An arginine on one helix of bacterial adenine DNA glycosylase, a DNA repair enzyme, meets a 73-residue minibinder through both a salt bridge and a backbone hydrogen bond. Every structure and binding effect described here is computed, and none is measured.

Target sequence: MSRRETLHACYDALLAAHGHRAWWPARTPFEVCVGAVLTQNTSWKGVEKAIENLDAAGALAPRVLRSLDPARVEALIRPAGHFRVKTRRLANLLEYLDAACGFDFDALAARPMDAVRGELLEVKGVGPETADCILCYALGMPSFVVDAYTRRILSRHGLVPEDIDYHELRDYFMDVLDPDTALFNDFHAQLVRVGNLYCKARSPRCDVCPLSFMR

Starting binder sequence: RKTAEEILKEFLKRQNGEIIAHLDNGIIIKNKDKGIQIWTIEEILEDLKDEYSEEQLDELAELLEELQEELEQ

The two are predicted to dock like this:
């Protein structure tokens, strides 16, 4: 079975088991960008509280957030953890977004994906996962987001080595799947759900996993 | 009060393993008896949430992230 057929069979099984997952709970592209930084290595519950704090302060607006004193931003995002580092990373990302598009996300989304991706990867505090989250979820671009859940699932099924680098794992999907942002969004969300519910780091629940047919 | 480094050592001892790679949002552990385990940082923190303070766990997450950044340079 080809890689393309395998990945489609995987997605079809997940869709059949869970329905669509389109799960990034953000109202604007800017909120997605802020969320992508805040979610780095922390639970979603903490990110939700940090977003609530920013919203209540009127700071989910690009120019407002950029104008705030760092100590104020730190206080607002404290529930997301690592708030001093994340404040600096947010500042770096905001500087980039202002320079690149003046916070006009439609203008940014109209540019070639690889050019925008290259620019995002140069922003200190924006790694490949965060960059691809912004491309896919904020800009509607067909960039496949991968993470440790993706790696664990695919390596346990013998599809990729455990130590595959991020870009190779991303290309594992993108080399064979047609560019489709809705598919990439939902597929990533489905894999995260599998990792959380079934394909756990310790004591995986393979007997009830939707992907057990692939063993 | 245990440091982030000490907490990490105790976690690895519990898993009976050693870190063999650092990822963007996780680590790969080689278990002596059971082979490879891939853990997200969130999963590590969740596993330890009842044993350490929120501040200690934040320091652990920062340590793991710093180690990953050093390898990518």
């Amino acid at each position: 079975m080809s890689r393309r057929e395998t990945l489609h069979a995987c997605y079809d099984a997940l869709l059949a088991a869970h329905g669509h997952r389109a799960w990034w709970p953000a109202r604007t592209p800017f909120e997605v960008c802020v969320g992508a930084v805040l979610t780095q290595n922390t639970s979603w519950k903490g990110v939700e509280k940090a977003i609530e704090n920013l919203d209540a302060a009127g700071a989910l607006a690009p120019r407002v957030l950029r104008s705030l004193d760092p100590a104020r931003v730190e206080a607002l995002i404290r529930p997301a953890g690592h708030f001093r580092v994340k404040t600096r990373r947010l500042a770096n990302l905001l500087e980039y977004l202002d320079a690149a598009c003046g916070f006009d996300f439609d203008a940014l989304a109209a540019r070639p994906m690889d050019a925008v991706r290259g620019e995002l990867l140069e922003v200190k505090g924006v790694g490949p996962e965060t960059a691809d989250c912004i491309l896919c979820y904020a800009l509607g671009m067909p960039s496949f987001v991968v993470d440790a859940y993706t790696r664990r699932i695919l390596s346990r099924h013998g599809l990729v080595p455990e130590d595959i680098d991020y870009h190779e794992l991303r290309d594992y999907f993108m080399d064979v799947l047609d560019p489709d942002t809705a598919l990439f969004n939902d597929f990533h969300a489905q894999l995260v759900r599998v990792g959380n519910l079934y394909c756990k780091a310790r004591s995986p629940r393979c007997d009830v996993c939707p992907l057990s047919f692939m063993r | 009060r245990k440091t982030a480094e000490e907490i990490l050592k105790e976690f690895l001892k519990r898993q009976n393993g050693e870190i063999i790679a650092h990822l963007d949002n996780g680590i790969i552990i080689k278990n002596k008896d059971k082979g490879i385990q891939i853990w997200t940082i969130e999963e590590i923190l969740e596993d330890l949430k009842d044993e350490y303070s929120e501040e200690q766990l934040d320091e652990l997450a920062e340590l793991l992230e710093e180690l990953q950044e050093e390898l990518e340079q």

That arginine is target R152. Binder strand 3 runs past it and target R151, E162 and R202, while binder helix 2 meets the target's N41–S43 loop and helix 3 reaches target H82 and R89. Each variant is compared with the parent sequence, the best design up to that point.

The first variant, E42F, replaces a helix 2 glutamate that rests against target S43. Its predicted effect is to strengthen binding, and it becomes the parent sequence. F42 covers target T42 as well as S43, although binder E69 loses its salt bridge to target R89. The ring probably suits this uncharged loop better than a carboxylate that is costly to bury.

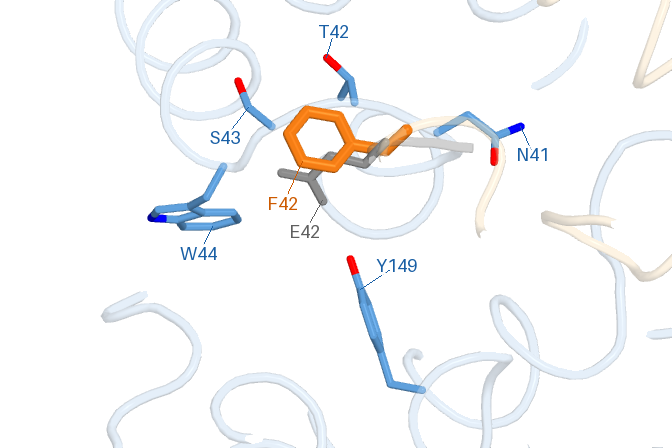
E42F beside target N41, T42, S43, W44 and Y149, with the old side chain in gray, the new one in orange and target residues in blue. Throughout, dashed lines are the polar contacts of just the one model drawn; the discussion ignores those that don't recur across predictions.

A21M changes a strand 1 residue with no regular target contact, and D47E lengthens the helix 2 partner of target R202. With both in place, the binder is predicted to outbind the parent sequence, and both are retained. M21 reaches target D163 and E47 keeps the salt bridge. Either the added contact or the longer acid could account for the gain.

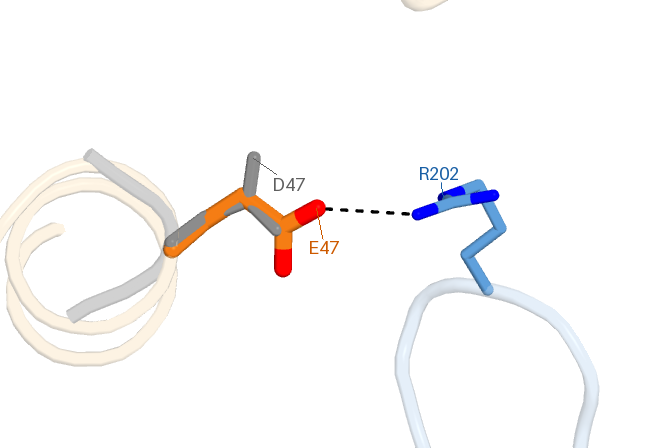
D47E with target R202.

L23I alters the strand 1 residue lying against target R151. Under this mutation, computed affinity goes up, and I23 is carried forward. The R151 contact persists, while binder D24 now meets target Y166 and binder I28 meets target E162. A β-branched side chain favors strand geometry and may seat this edge of the sheet better.

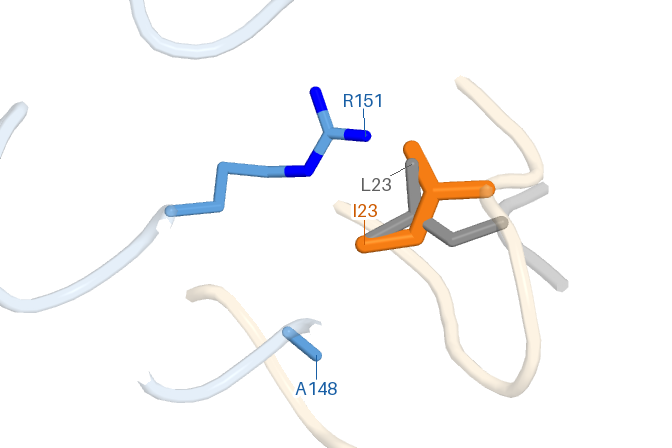
L23I with target A148 and R151.

The next variant combines I38T and E65F. On strand 3, I38 contacts target R151, R152 and E162; on helix 3, E65 hydrogen-bonds to target N41 and pairs with R89. Predicted affinity is much worse, and the variant is dropped. T38 gains hydrogen bonds to target E162 but leaves R151, while F65 trades its polar bonds for packing around target H82 and V85. Either loss could outweigh the new contacts.

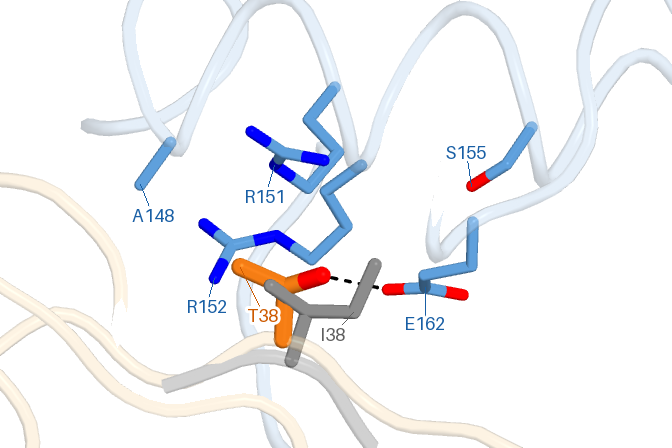
I38T among target A148, R151, R152, S155 and E162.

I36V, E47P, A61G and E65F together change residues that touch target E162, R202, H82 and R89, respectively. The modelled interface is plausibly less stable, so the parent sequence stands. V36 still meets E162, but P47 loses the R202 salt bridge, G61 only grazes H82, and F65 again replaces polar bonds with packing. Proline and glycine may also destabilize their helices.

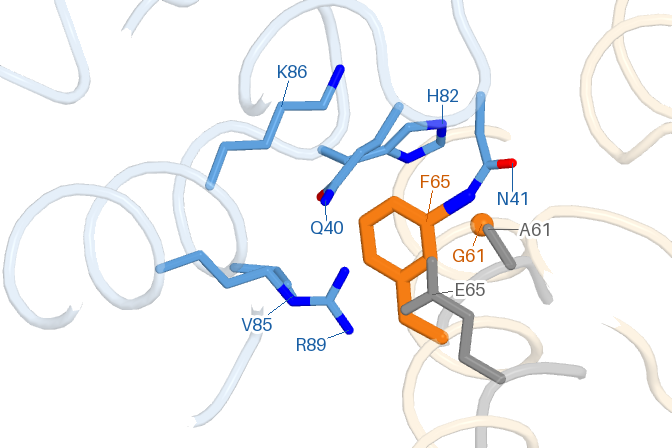
E65F and A61G near target Q40, N41, H82, V85, K86 and R89.

F11W in helix 1, K34E in strand 3 and L71N in helix 3 all replace residues that lack a persistent target contact. Their combined effect is to strengthen predicted binding, and all three enter the parent sequence. Only E34 approaches the target, brushing R202. An acid may be more welcome than a lysine beside that arginine, but the contacts explain little.

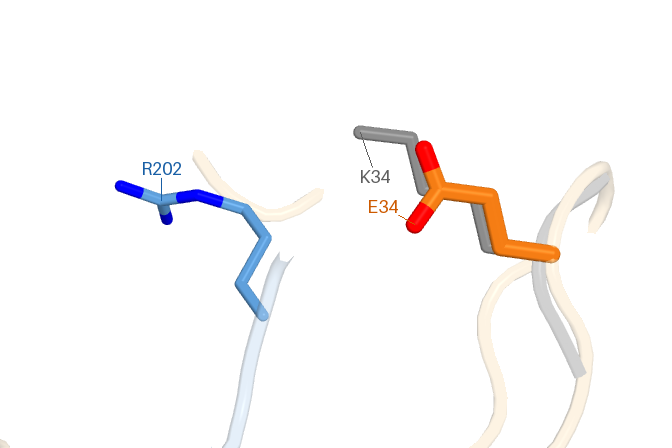
K34E near target R202.

I41T puts a smaller, polar side chain where helix 2 touches target N41. With it, the modelled binder appears to match the parent sequence, which keeps I41. T41 maintains the contact, and binder E62 settles against target H82. The full nonpolar bulk of isoleucine seems unnecessary here.

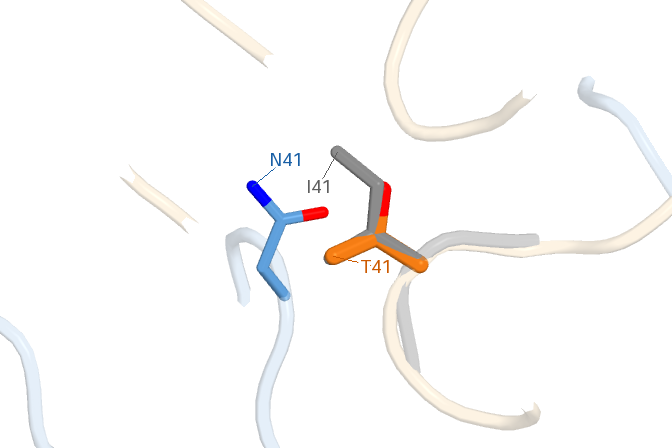
I41T with target N41.

N25L, I41K and E43D come next. Loop residue N25 hydrogen-bonds to target N41 and E129, I41 touches target N41, and E43 lies against target Y149 while pairing with R152. Under these mutations, expected affinity falls sharply, and none is kept. K41 still touches N41, but L25 cannot make the side-chain hydrogen bonds, and D43 holds R152 without reaching Y149. Binder E47 also loses target R202, so several losses may contribute.

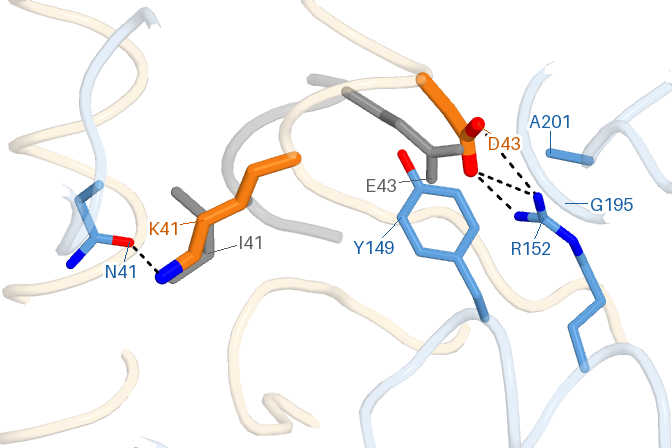
E43D and I41K with target N41, Y149, R152, G195 and A201.

Another variant joins I23E, at the contact with target R151, to W39Y, against target A201 and R202, and L63I, away from the interface. Computed affinity is far lower, and the variant is discarded. Y39 preserves the tryptophan's partners, whereas E23 leaves R151 and sits near target D165. Repulsion between these acids is a likely cost, as is the loss of binder E47's salt bridge to target R202.

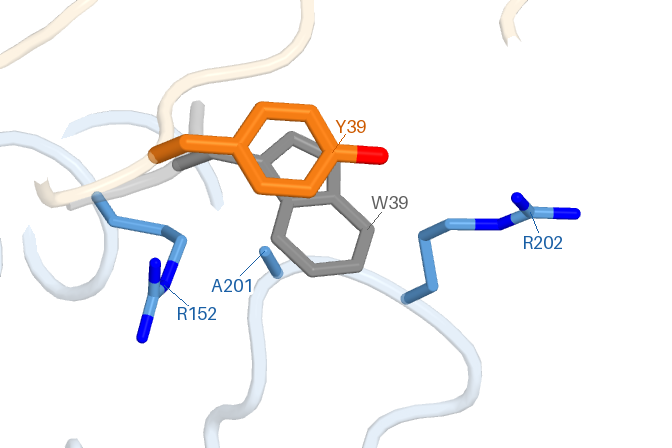
W39Y with target R152, A201 and R202.

D24P changes a loop residue that skims target P128, A148 and Y166, and is accompanied by N31S, E66K and E72S at positions without lasting target contacts. The predicted interface is plausibly more stable, and this variant becomes the parent sequence. P24 lightly touches target R151, while binder E34 now lies along target R202 and hydrogen-bonds to the S203 backbone. Proline may stiffen the loop, though no single mutation can be credited.

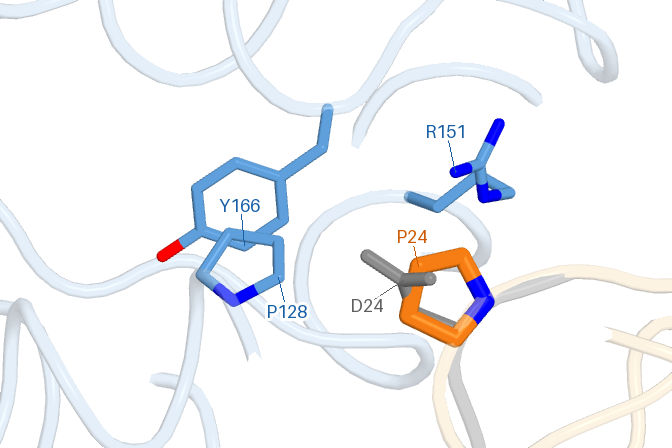
D24P near target P128, R151 and Y166.

I23D alone places an acid at the contact with target R151. Its predicted effect is to weaken binding greatly, and I23 stays. D23 does form a salt bridge with R151, but binder I28 and I38 both lose target E162, and binder N25 loses its hydrogen bond to target E129. The position apparently needs nonpolar packing against the arginine more than a complementary charge.

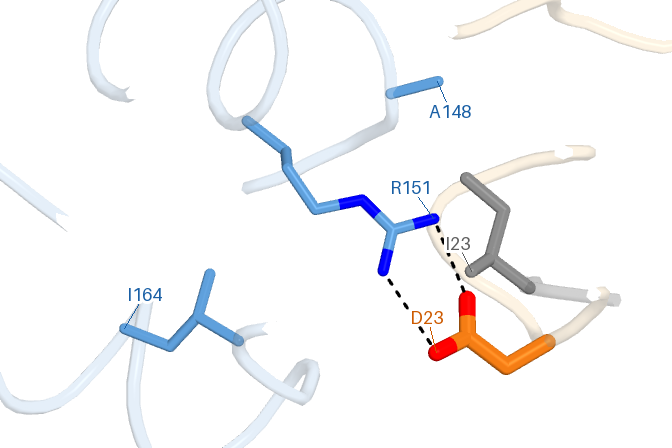
I23D with target A148, R151 and I164.

M21L changes the residue resting on target D163. With leucine there, predicted binding is about level with the parent sequence, which is left unchanged. L21 makes the same contact, suggesting that methionine offers nothing specific.

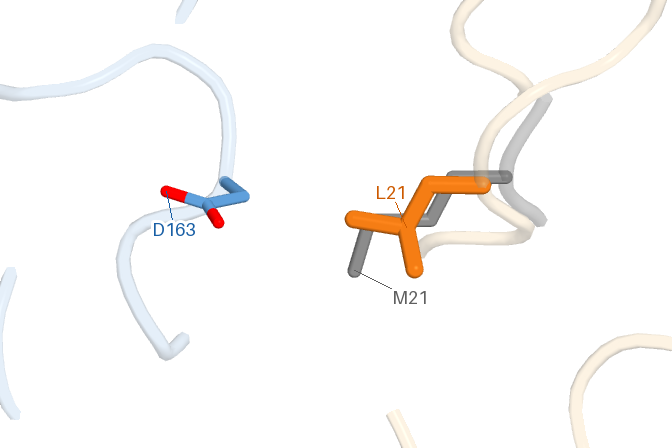
M21L with target D163.

I41T, F42S and D58L alter two residues facing the target's N41–S43 loop and a helix 3 aspartate that hydrogen-bonds to the backbone of target H82. Under this combination, computed affinity drops steeply, and the variant is set aside. The binder can no longer be placed reliably, so its contacts are unknown. Since I41T was tolerated alone, loss of the ring, the aspartate or both is the likelier cause.

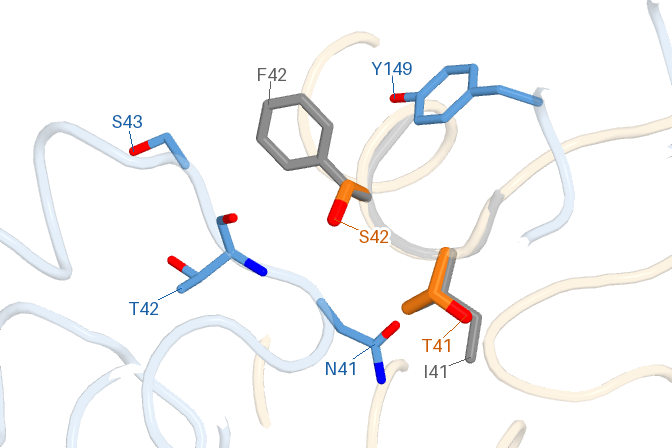
F42S and I41T, laid onto the earlier design's pose, with target N41, T42, S43 and Y149.

M21A returns the residue at target D163 to its original alanine. Predicted affinity is maintained, and the parent sequence keeps M21. A21 loses the contact, but binder I28 takes it up. The methionine thus seems dispensable, which points to D47E as the source of the earlier paired gain, although the surrounding sequence has since changed.

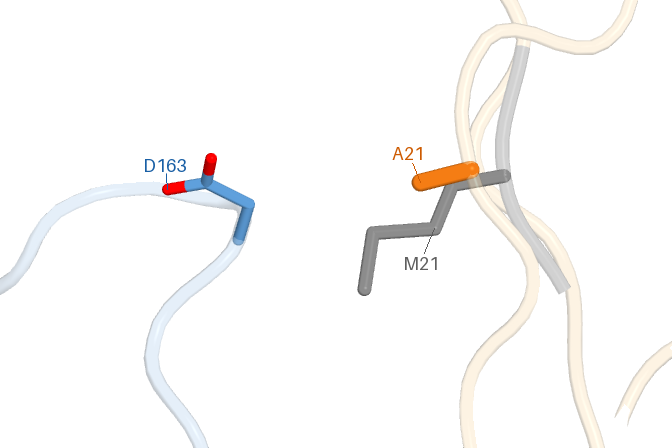
M21A near target D163.

I38F, I41V and A61G change the residue spanning target R151, R152 and E162, along with those touching target N41 and H82. The modelled interface is plausibly far less stable, and the mutations are not adopted. F38 reaches target S155 but leaves R151, and binder I28 and I36 both lose target E162. V41 keeps its contact, while G61 nearly loses H82. The ring may crowd the sheet, with glycine perhaps adding to the cost.

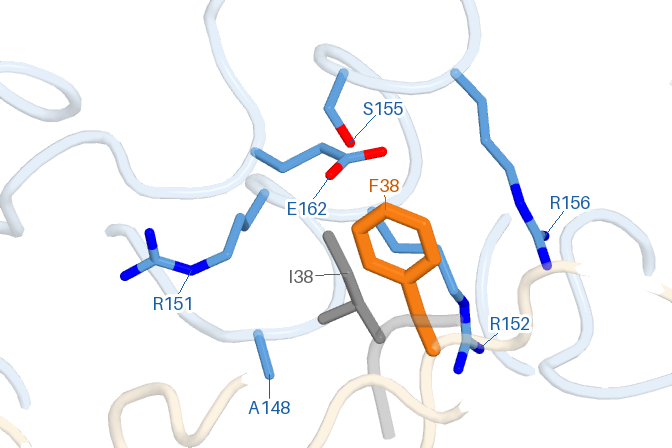
I38F among target A148, R151, R152, S155, R156 and E162.

K30E in strand 2 and Q68E in helix 3 add negative charge at positions with no consistent target contact. Their predicted effect is to leave binding essentially as it is, and the parent sequence stands. Neither glutamate engages the target, which probably explains the indifference.

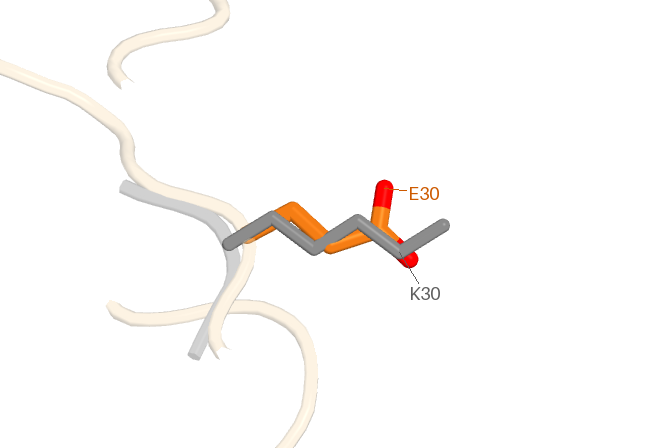
K30E, with no target residue close enough to be drawn.

I23T and D58H change the residue against target R151 and the one bonded to the backbone of target H82. With both in place, the binder is predicted to fall far short of the parent sequence, and neither is retained. T23 still touches R151 and H58 hydrogen-bonds to H82, but binder E34 loses the target S203 backbone and binder E62 its packing against H82. Added polarity at position 23 would fit the earlier results, though D58H may share responsibility.

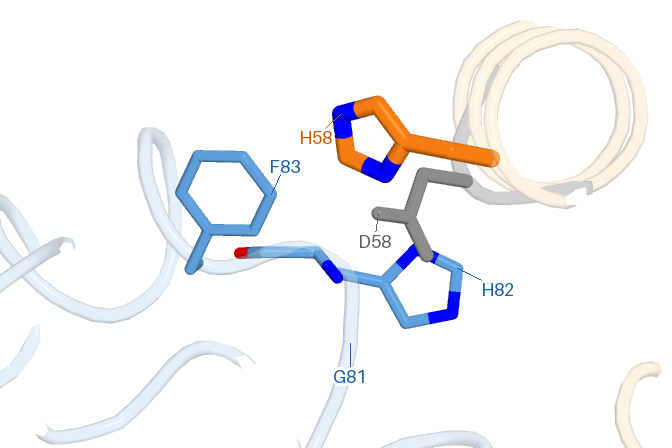
D58H with target G81, H82 and F83.

I28L, I38Y and E62L change a strand 2 contact with target E162, the strand 3 contact with target R151, R152 and E162, and a helix 3 contact with target H82 and V85. Under these mutations, computed affinity goes down steeply, and the parent sequence is kept. L28 retains E162, but L62 gives up H82, and Y38 leaves R151 while reaching target S155 and R156. Every replacement of I38 loses R151, suggesting that isoleucine's shape matters, although none was tested alone.

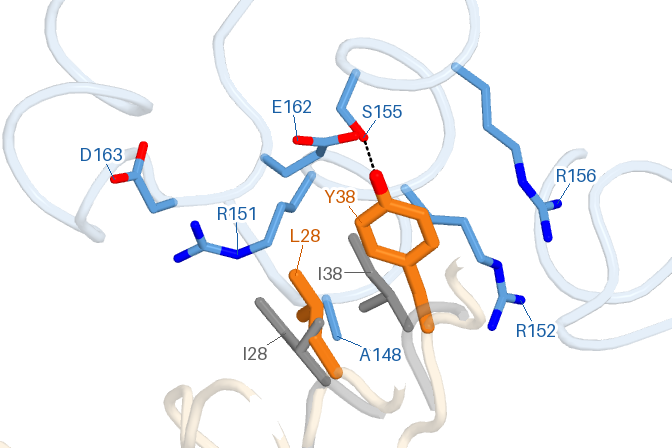
I38Y and I28L with target A148, R151, R152, S155, R156, E162 and D163.

The best design overall is the variant that introduced D24P, N31S, E66K and E72S, which also inherits F11W, A21M, L23I, K34E, E42F, D47E and L71N. Its interface is modelled with confidence, and it is predicted to bind far better than the starting design.

Final binder sequence: RKTAEEILKEWLKRQNGEIIMHIPNGIIIKSKDEGIQIWTIFEILEELKDEYSEEQLDELAELLEKLQEENSQ

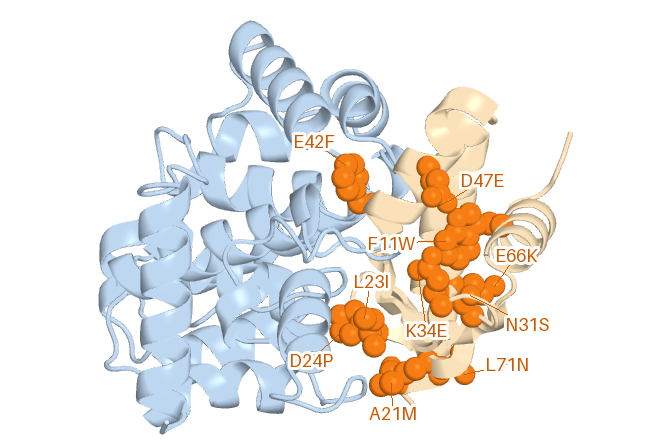
The final complex, with the target in pale blue, the binder in pale orange and side chains that differ from the start as orange spheres.

For this target, the predictions favor nonpolar packing at target R151 and the N41–S43 loop, supported by acidic contacts nearby. The clearest preferences are isoleucine at binder position 23 against R151 and phenylalanine at 42 over the loop. Evidence from combined mutations also supports binder I38 across target R151, R152 and E162, and a hydrogen-bonding asparagine at binder position 25 between target N41 and E129. The favored design sets binder E43 against target R152, E34 and E47 against target R202, D58 and E62 against target H82, and E65 against target R89. Binder position 21 tolerates methionine, leucine or alanine, and 41 accepts threonine.

The predictions disfavor an acid at binder position 23, even one that pairs with target R151. With less certainty, they argue against threonine at 23 or 38, aromatic rings at 38 or 65, nonpolar replacements for the acids facing target H82, and proline or glycine within the contacting helices.